# Designing a nanobody against a PAS domain S-box protein

The target is a PAS domain S-box protein: MLELAVVMNAQGVVEEWTPPAVEFFGFSAEEAVGKSLGDLIVPEALRPYHDMGFKRYVQTRQAHCVGFVVEIEALHKDGRLVPIEMKILPTEASEDLLFQAHIRRLTPES

The starting nanobody, numbered sequentially like the target, is: QVQLVESGGGLVQAEGSLRLSCLVSGDIFDNAFMGWYRQAPGKQREFVARIYSTGLRNYADSVRGRFTISKDNSKKTLYLQMGSLQPEDTAVYYCRLGFFGNYWGQGTQVTVSS

Structure prediction before any mutation:
């Protein structure tokens, strides 16, 4: 089941960090809000590719009404990788374009 | 800057075998998990197999036991060994890197004749 974990702005900066996000990634809301989601949970070598992909998505007309699904191995605060499915959906709060990330854990078979 | 190039598709008889390859350019091969998807005519793209950066794997139920995903870090190449192929395996096969970029290859056609 996908759970709402993160609300972020069009630059990928975290505005809300939910109790599920604390559980999945280890960062408290105080540590996460105001930071780039990519800087928190994406391995350093992959950050430019993730940042570029999110920026490209946001620049499209679809970003106002169409979400997308990614599967990633996210970094936990303790350094371990957590395989997740993340569904990113646009939402508008007043006049701002925001994005919700809904997450579930993936469990490898072998 | 990241490019994925699939190869190894073709026409094969039912019960035959093929090995697909996906060559990945760039520095991300060792750090990303990867997968194969396929799309038959008139159908949605569907998951086939995934290999995580840890080496662990997942397979779709329809291919489990017949297909094997693997990678060779020295060659920066992802593989899909397909055995016991059936006509319903006919599709364009795509390789994918699993991160925000949603990077896909261009696909390679696999056609299984009865």
């Amino acid at each position: 089941m996908l759970e709402l974990a993160v609300v972020m702005n069009a630059q990928g900066v975290v505005e809300e960090w939910t109790p599920p996000a604390v559980e999945f990634f280890g960062f408290s809301a105080e540590e996460a809000v105001g930071k780039s989601l990519g800087d928190l949970i994406v391995p350093e070598a992959l950050r430019p590719y993730h940042d570029m992909g999110f920026k490209r998505y946001v620049q499209t007309r679809q970003a106002h009404c169409v979400g997308f699904v990614v599967e990633i191995e996210a970094l936990h605060k303790d350094g371990r990788l957590v395989p997740i499915e993340m569904k990113i959906l646009p939402t508008e709060a007043s006049e701002d374009l925001l994005f919700q990330a809904h997450i579930r854990r993936l469990t490898p078979e072998s | 800057q990241v490019q994925l190039v699939e190869s190894g598709g073709g026409l094969v008889q039912a019960e035959g075998s093929l090995r697909l390859s996906c060559l990945v350019s760039g520095d991300i091969f060792d750090n990303a998990f990867m997968g194969w998807y396929r799309q038959a005519p008139g159908k949605q793209r569907e998951f086939v197999a995934r290999i995580y950066s840890t080496g662990l794997r997942n397979y779709a139920d329809s291919v489990r036991g017949r297909f094997t995903i693997s990678k060779d870090n020295s060659k920066k190449t992802l593989y899909l060994q397909m055995g016991s192929l059936q006509p319903e395996d006919t599709a364009v096969y795509y390789c994918r890197l699993g991160f925000f970029g949603n990077y896909w290859g261009q696909g390679t056609q696999v056609t299984v004749s009865s």

Nothing here is measured: the structures come from computer prediction, and the effect of each replacement is inferred from the modelled interface.

## L56M and R57N

What do L56M and R57N do in the nanobody's CDR2 loop? The parent, meaning the best design so far, has no reliable pose, so neither old residue has known contacts. Predicted binding is essentially unchanged. The pose remains uncertain, and the starting design stays the parent.

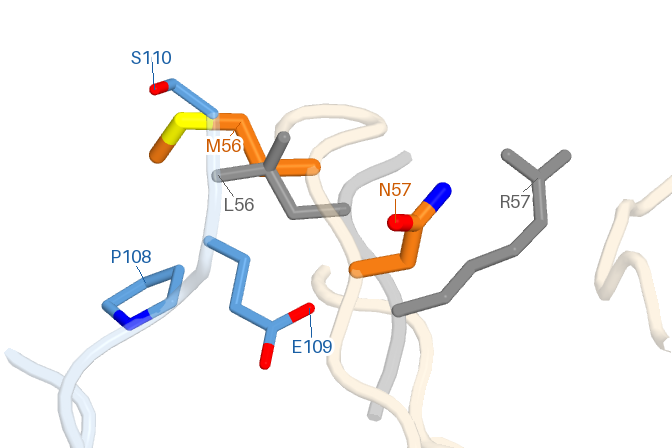
L56M and R57N near target P108, E109 and S110, with old side chains gray, new ones orange and target residues blue. In every panel, a dashed line is a polar contact in that particular model; some don't hold up in repeat predictions, and the text doesn't count them.

## N58D and G98L

How does the nanobody fare with N58D in CDR2 and G98L in CDR3, neither site having a known partner? The pair is predicted to destabilize the complex and is dropped. Without a dependable pose, the added charge and added bulk cannot be judged separately.

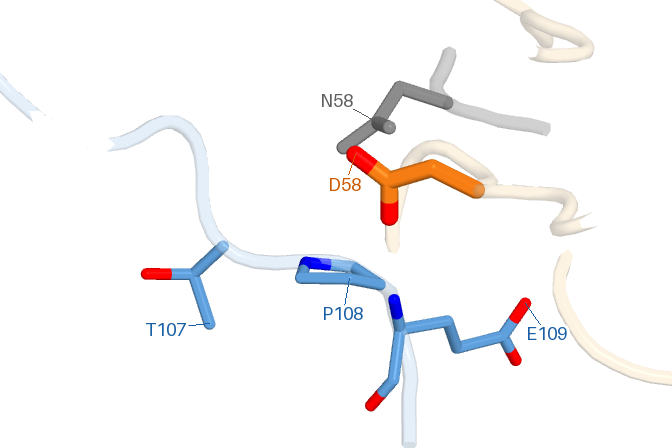
N58D with target T107, P108 and E109.

## Y52R and Y103R

What if Y52R in CDR2 and Y103R in CDR3 exchange tyrosines of unknown contacts for positively charged arginines? The variant is predicted to bind about as well as the parent. Its placement is still unresolved, and neither replacement is kept.

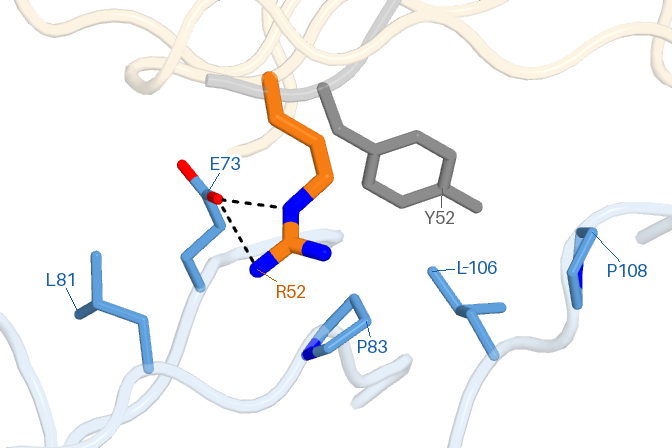
Y52R with target E73, L81, P83, L106 and P108.

## G98R

What happens when G98R gives CDR3 a long, charged side chain in place of a glycine with no established contacts? Predicted binding worsens, so glycine stays. Arginine may be too bulky or restrict the loop, but there is no trustworthy pose to check.

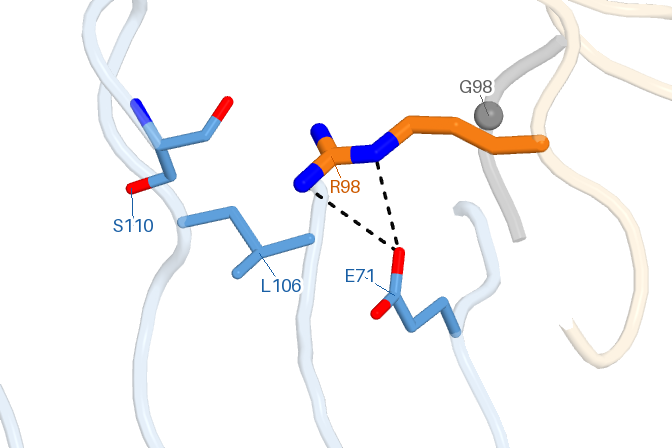
G98R with target E71, L106 and S110, the old binder laid onto the new pose.

## I28L and G101S

How do the modest replacements I28L in CDR1 and G101S in CDR3 compare with the parent, where neither residue can be placed against the target? Together they are predicted to destabilize the complex and are discarded. The pose is too uncertain to say why.

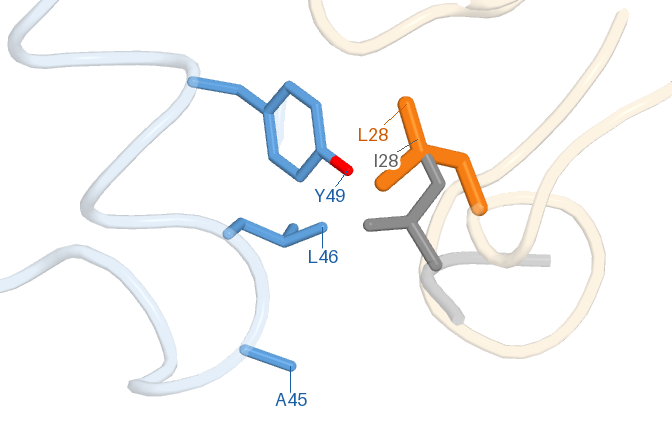
I28L with target A45, L46 and Y49.

## R50Y

What comes of R50Y, which trades a CDR2 arginine with no identified partner for a neutral ring? The nanobody is predicted to bind worse, so R50 remains. Its charge may be useful, though no reliable contacts show this.

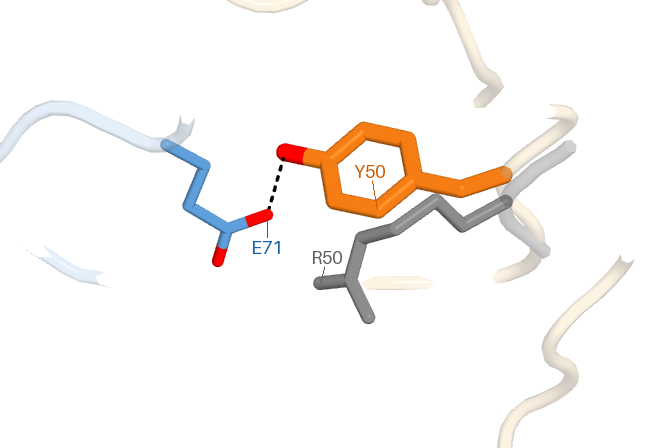
R50Y with target E71.

## S53K

What does S53K do in CDR2, where the serine's contacts are unknown? This replacement is predicted to destabilize the complex and is set aside. Docking remains ambiguous, leaving the result unexplained.

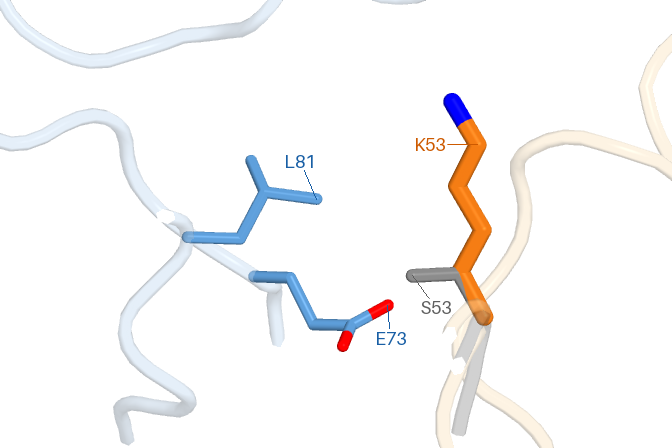
S53K with target E73 and L81.

## Y52L and R57T

What follows from shrinking CDR2 residues with Y52L and R57T, again with no known contacts to start from? The variant is predicted to bind better and becomes the parent. A credible pose emerges, with L52 resting against target E73 and P83, while T57 makes no consistent contact. Leucine may fit this surface more snugly than tyrosine, but neither replacement is tested alone.

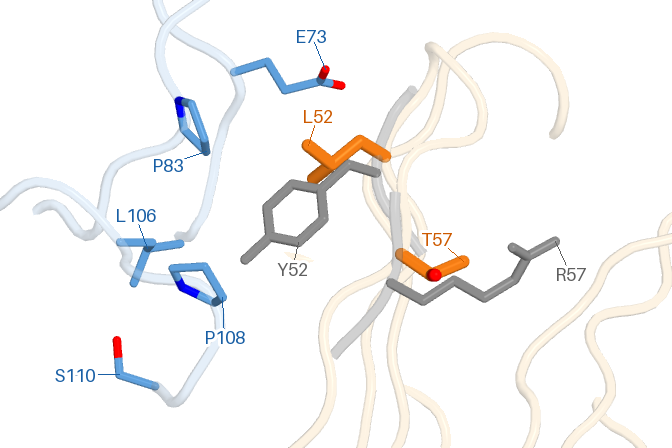
Y52L and R57T with target E73, P83, L106, P108 and S110.

## F33T

What is the effect of F33T in CDR1, where the phenylalanine lies against target E71, I72, E73 and L106? It is predicted to stabilize the complex and is carried forward. T33 still touches target E71 and now hydrogen-bonds to E73, suggesting that a small polar residue suits this acidic strand better than a large ring.

Elsewhere, binder L52 and L56 reach target P108, and binder V2 meets target Y49. Binder D27 loses its hydrogen bond to Y49, and binder F47 leaves target E109 and S110.

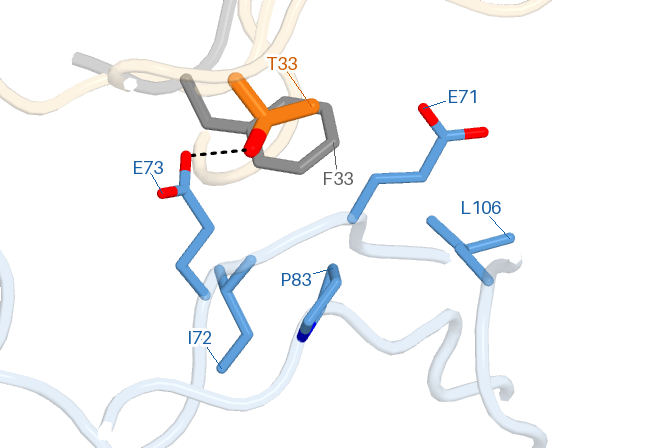
F33T with target E71, I72, E73, P83 and L106.

## G98N

What does G98N do in CDR3, where the glycine's backbone hydrogen-bonds to the backbone of target E71? Predicted binding improves, making this the new parent. N98 hydrogen-bonds to the backbone of target V69 and E71 and sits against V70 and E71. Its compact amide probably matches the strand's exposed backbone in a way that leucine and arginine, tried in an earlier parent, cannot.

The pose also shifts. Binder T33 switches its hydrogen bond from target E73 to the E71 backbone, binder T54 takes up E73, and binder V2 and I28 leave target Y49.

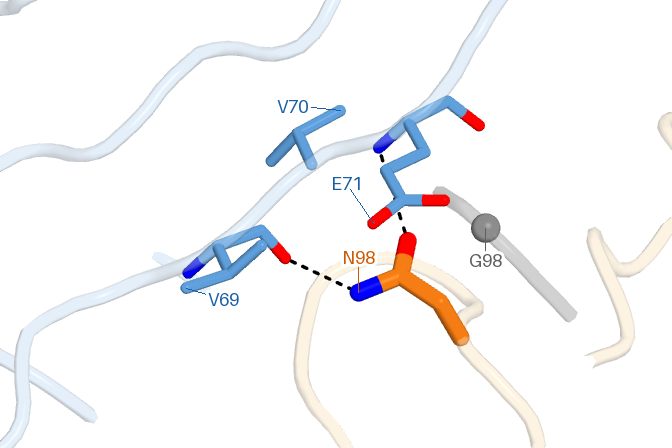
G98N with target V69, V70 and E71.

## N31K and S53K

What happens when N31K in CDR1 and S53K in CDR2 put lysines at sites with no consistent target contact? The pair is predicted to stabilize the complex, and both are kept. K31 still has no regular partner, and K53 only grazes target E73. Binder L52 gains target L106 and the T54 backbone bonds to target E73, while binder R64 loses a salt bridge to target E109.

Extra positive charge may complement the acidic surface. However, S53K alone was unfavorable in the starting design, so the benefit could depend on N31K or on the intervening replacements.

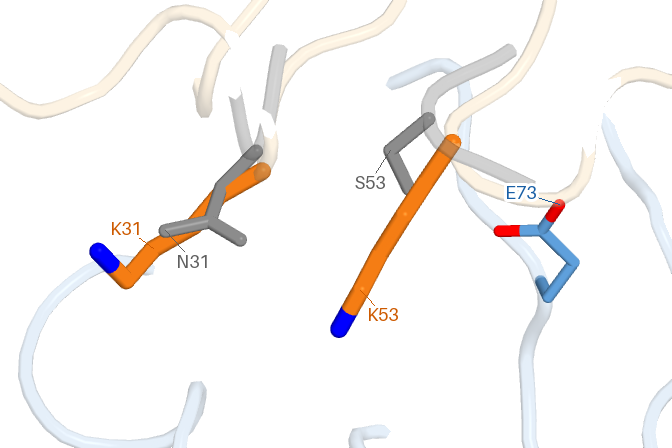
S53K and N31K with target E73.

## K53R and N98S

How do K53R and N98S fare, given that K53 grazes target E73 and N98 grips the strand from target V69 to E71? The variant is predicted to bind far worse and is dropped. R53 gains a salt bridge and a backbone hydrogen bond to target E73, but S98 only brushes E71, and binder G101 loses its backbone bond to target V69. Serine is probably too short to secure CDR3, although the replacements are not tested separately.

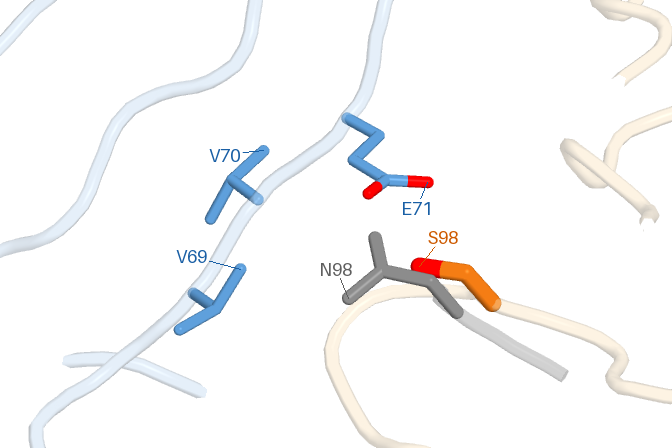
N98S with target V69, V70 and E71.

## N58L

What does N58L change in CDR2, where the asparagine hydrogen-bonds to the backbone of target T107 and touches S110? It is predicted to destabilize the complex greatly, so N58 stays. Leucine lies against target L106, T107 and P108, but its side chain cannot hydrogen-bond, and binder L52 loses L106. The new packing apparently cannot make up for the polar anchor.

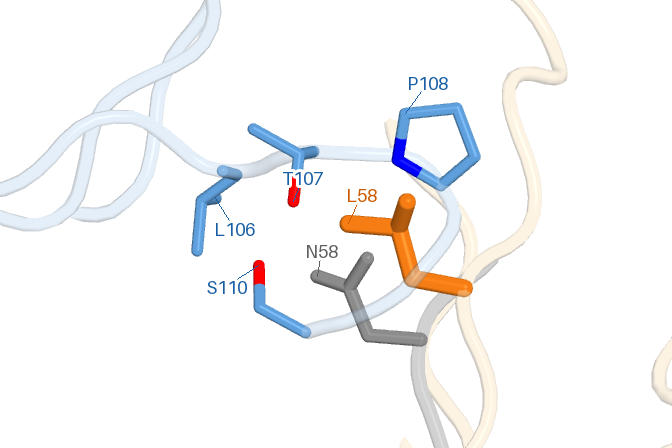
N58L with target L106, T107, P108 and S110.

## T57V

What if T57V swaps a hydroxyl for a methyl at a CDR2 site that only skims target T107 and P108? Predicted binding holds steady, and the parent is retained. V57 forms a backbone-to-backbone hydrogen bond with target E109, and binder L56 meets target T107. These additions bring no clear gain, and the hydroxyl seems dispensable.

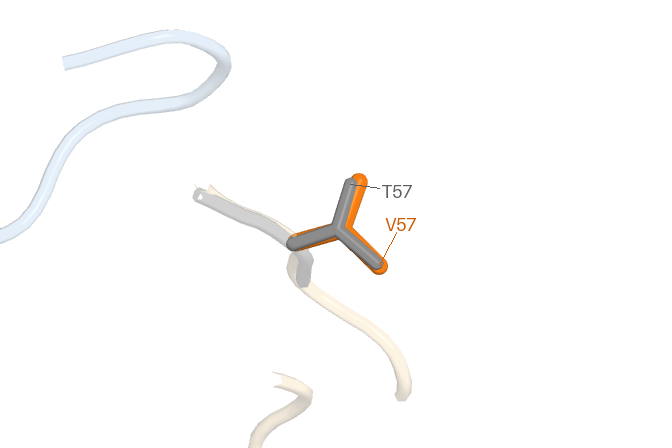
A close-up of T57V, with no target residue near enough to be drawn.

## T57W and G101I

What comes of enlarging both sites with T57W and G101I, when T57 skims target T107 and P108 and G101 pairs with the backbone of target V69? The nanobody is predicted to bind much worse, and both replacements are discarded. No reliable pose remains. Isoleucine may disturb the backbone pairing, or tryptophan may crowd the target's loop, but this trial cannot distinguish them.

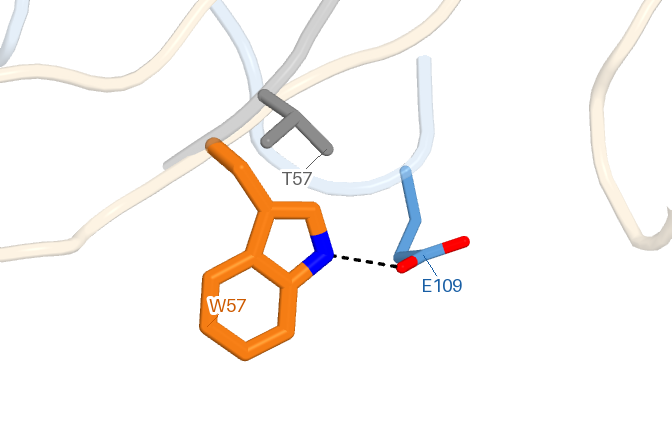
T57W with target E109.

## R50Y and R96Q

What do R50Y in CDR2 and R96Q in CDR3 do to the charged contacts? Both arginines form salt bridges with target E71. R50 also bridges to target E85, presses against E71 and L106, and lies near the like-charged R104.

The pair is predicted to destabilize the complex severely and is not kept. The pose becomes uncertain, plausibly because the target's glutamates lose their positive partners.

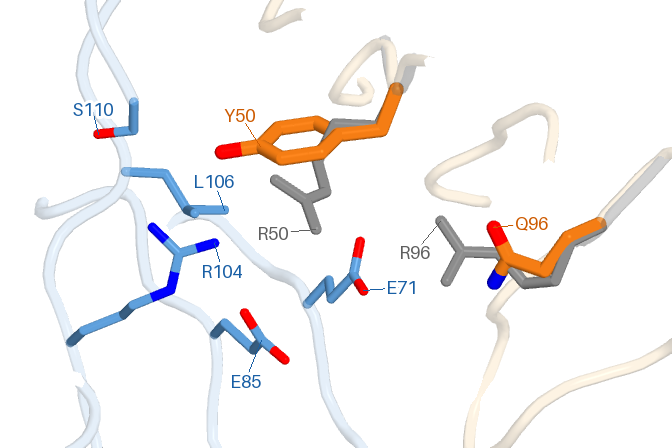
R50Y and R96Q with target E71, E85, R104, L106 and S110, the variant laid onto the parent's pose.

## R50Q

What happens with R50Q alone, which puts a neutral amide in place of the arginine bridging target E71 and E85? Predicted binding is far worse, and R50 is retained. Even with binder R96 present, there is no dependable pose. As with tyrosine here, the likely cost is the lost salt bridges, which seem to outweigh any repulsion from target R104.

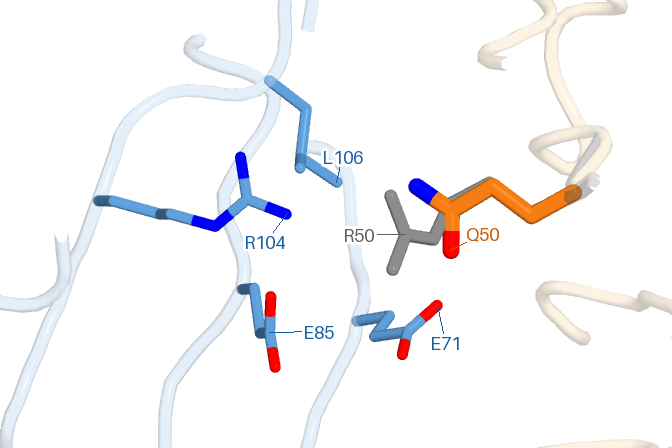
R50Q with target E71, E85, R104 and L106, the variant laid onto the parent's pose.

## The resulting design

The best design carries N31K, F33T, Y52L, S53K, R57T and G98N. It has a well-defined modelled interface and is predicted to bind far better than the start.

Its sequence is: QVQLVESGGGLVQAEGSLRLSCLVSGDIFDKATMGWYRQAPGKQREFVARILKTGLTNYADSVRGRFTISKDNSKKTLYLQMGSLQPEDTAVYYCRLNFFGNYWGQGTQVTVSS

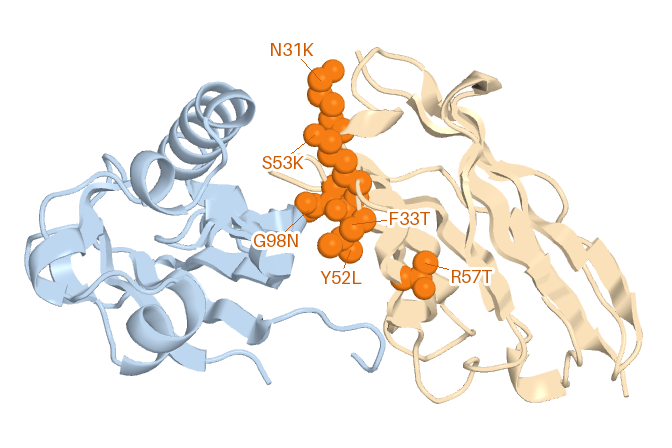
The whole final complex, with the target pale blue, the binder pale orange and side chains that differ from the start as orange spheres.

## What this target wants from a binder

The predictions favor a binder that meets the target's V69–E73 strand with hydrogen bonds and positive charge. Binder R50 pairs with target E71 and E85, supported by R96 at E71. Compact polar residues, binder T33 and N98, bond to the strand's backbone, as does G101, while T54 engages target E73. Binder N58 anchors the target's loop at T107.

Hydrophobic contacts flank this polar center. Binder L52 and L56 cover target P83, with L52 also reaching L106. Binder F99 and F100 lie against target L46 and Y49 in a helix, and F100 extends to V42, H50, F68, V70 and I72. No trial replaces these phenylalanines, so their role rests on the modelled structure alone.

On the binder, the predictions argue against neutralizing R50, putting leucine at 58 or restoring the large ring at 33. They also caution against shortening or enlarging N98 and adding bulk at 57 and 101 together. Position 57 tolerates threonine or valine, but extra contacts alone do not ensure better predicted binding.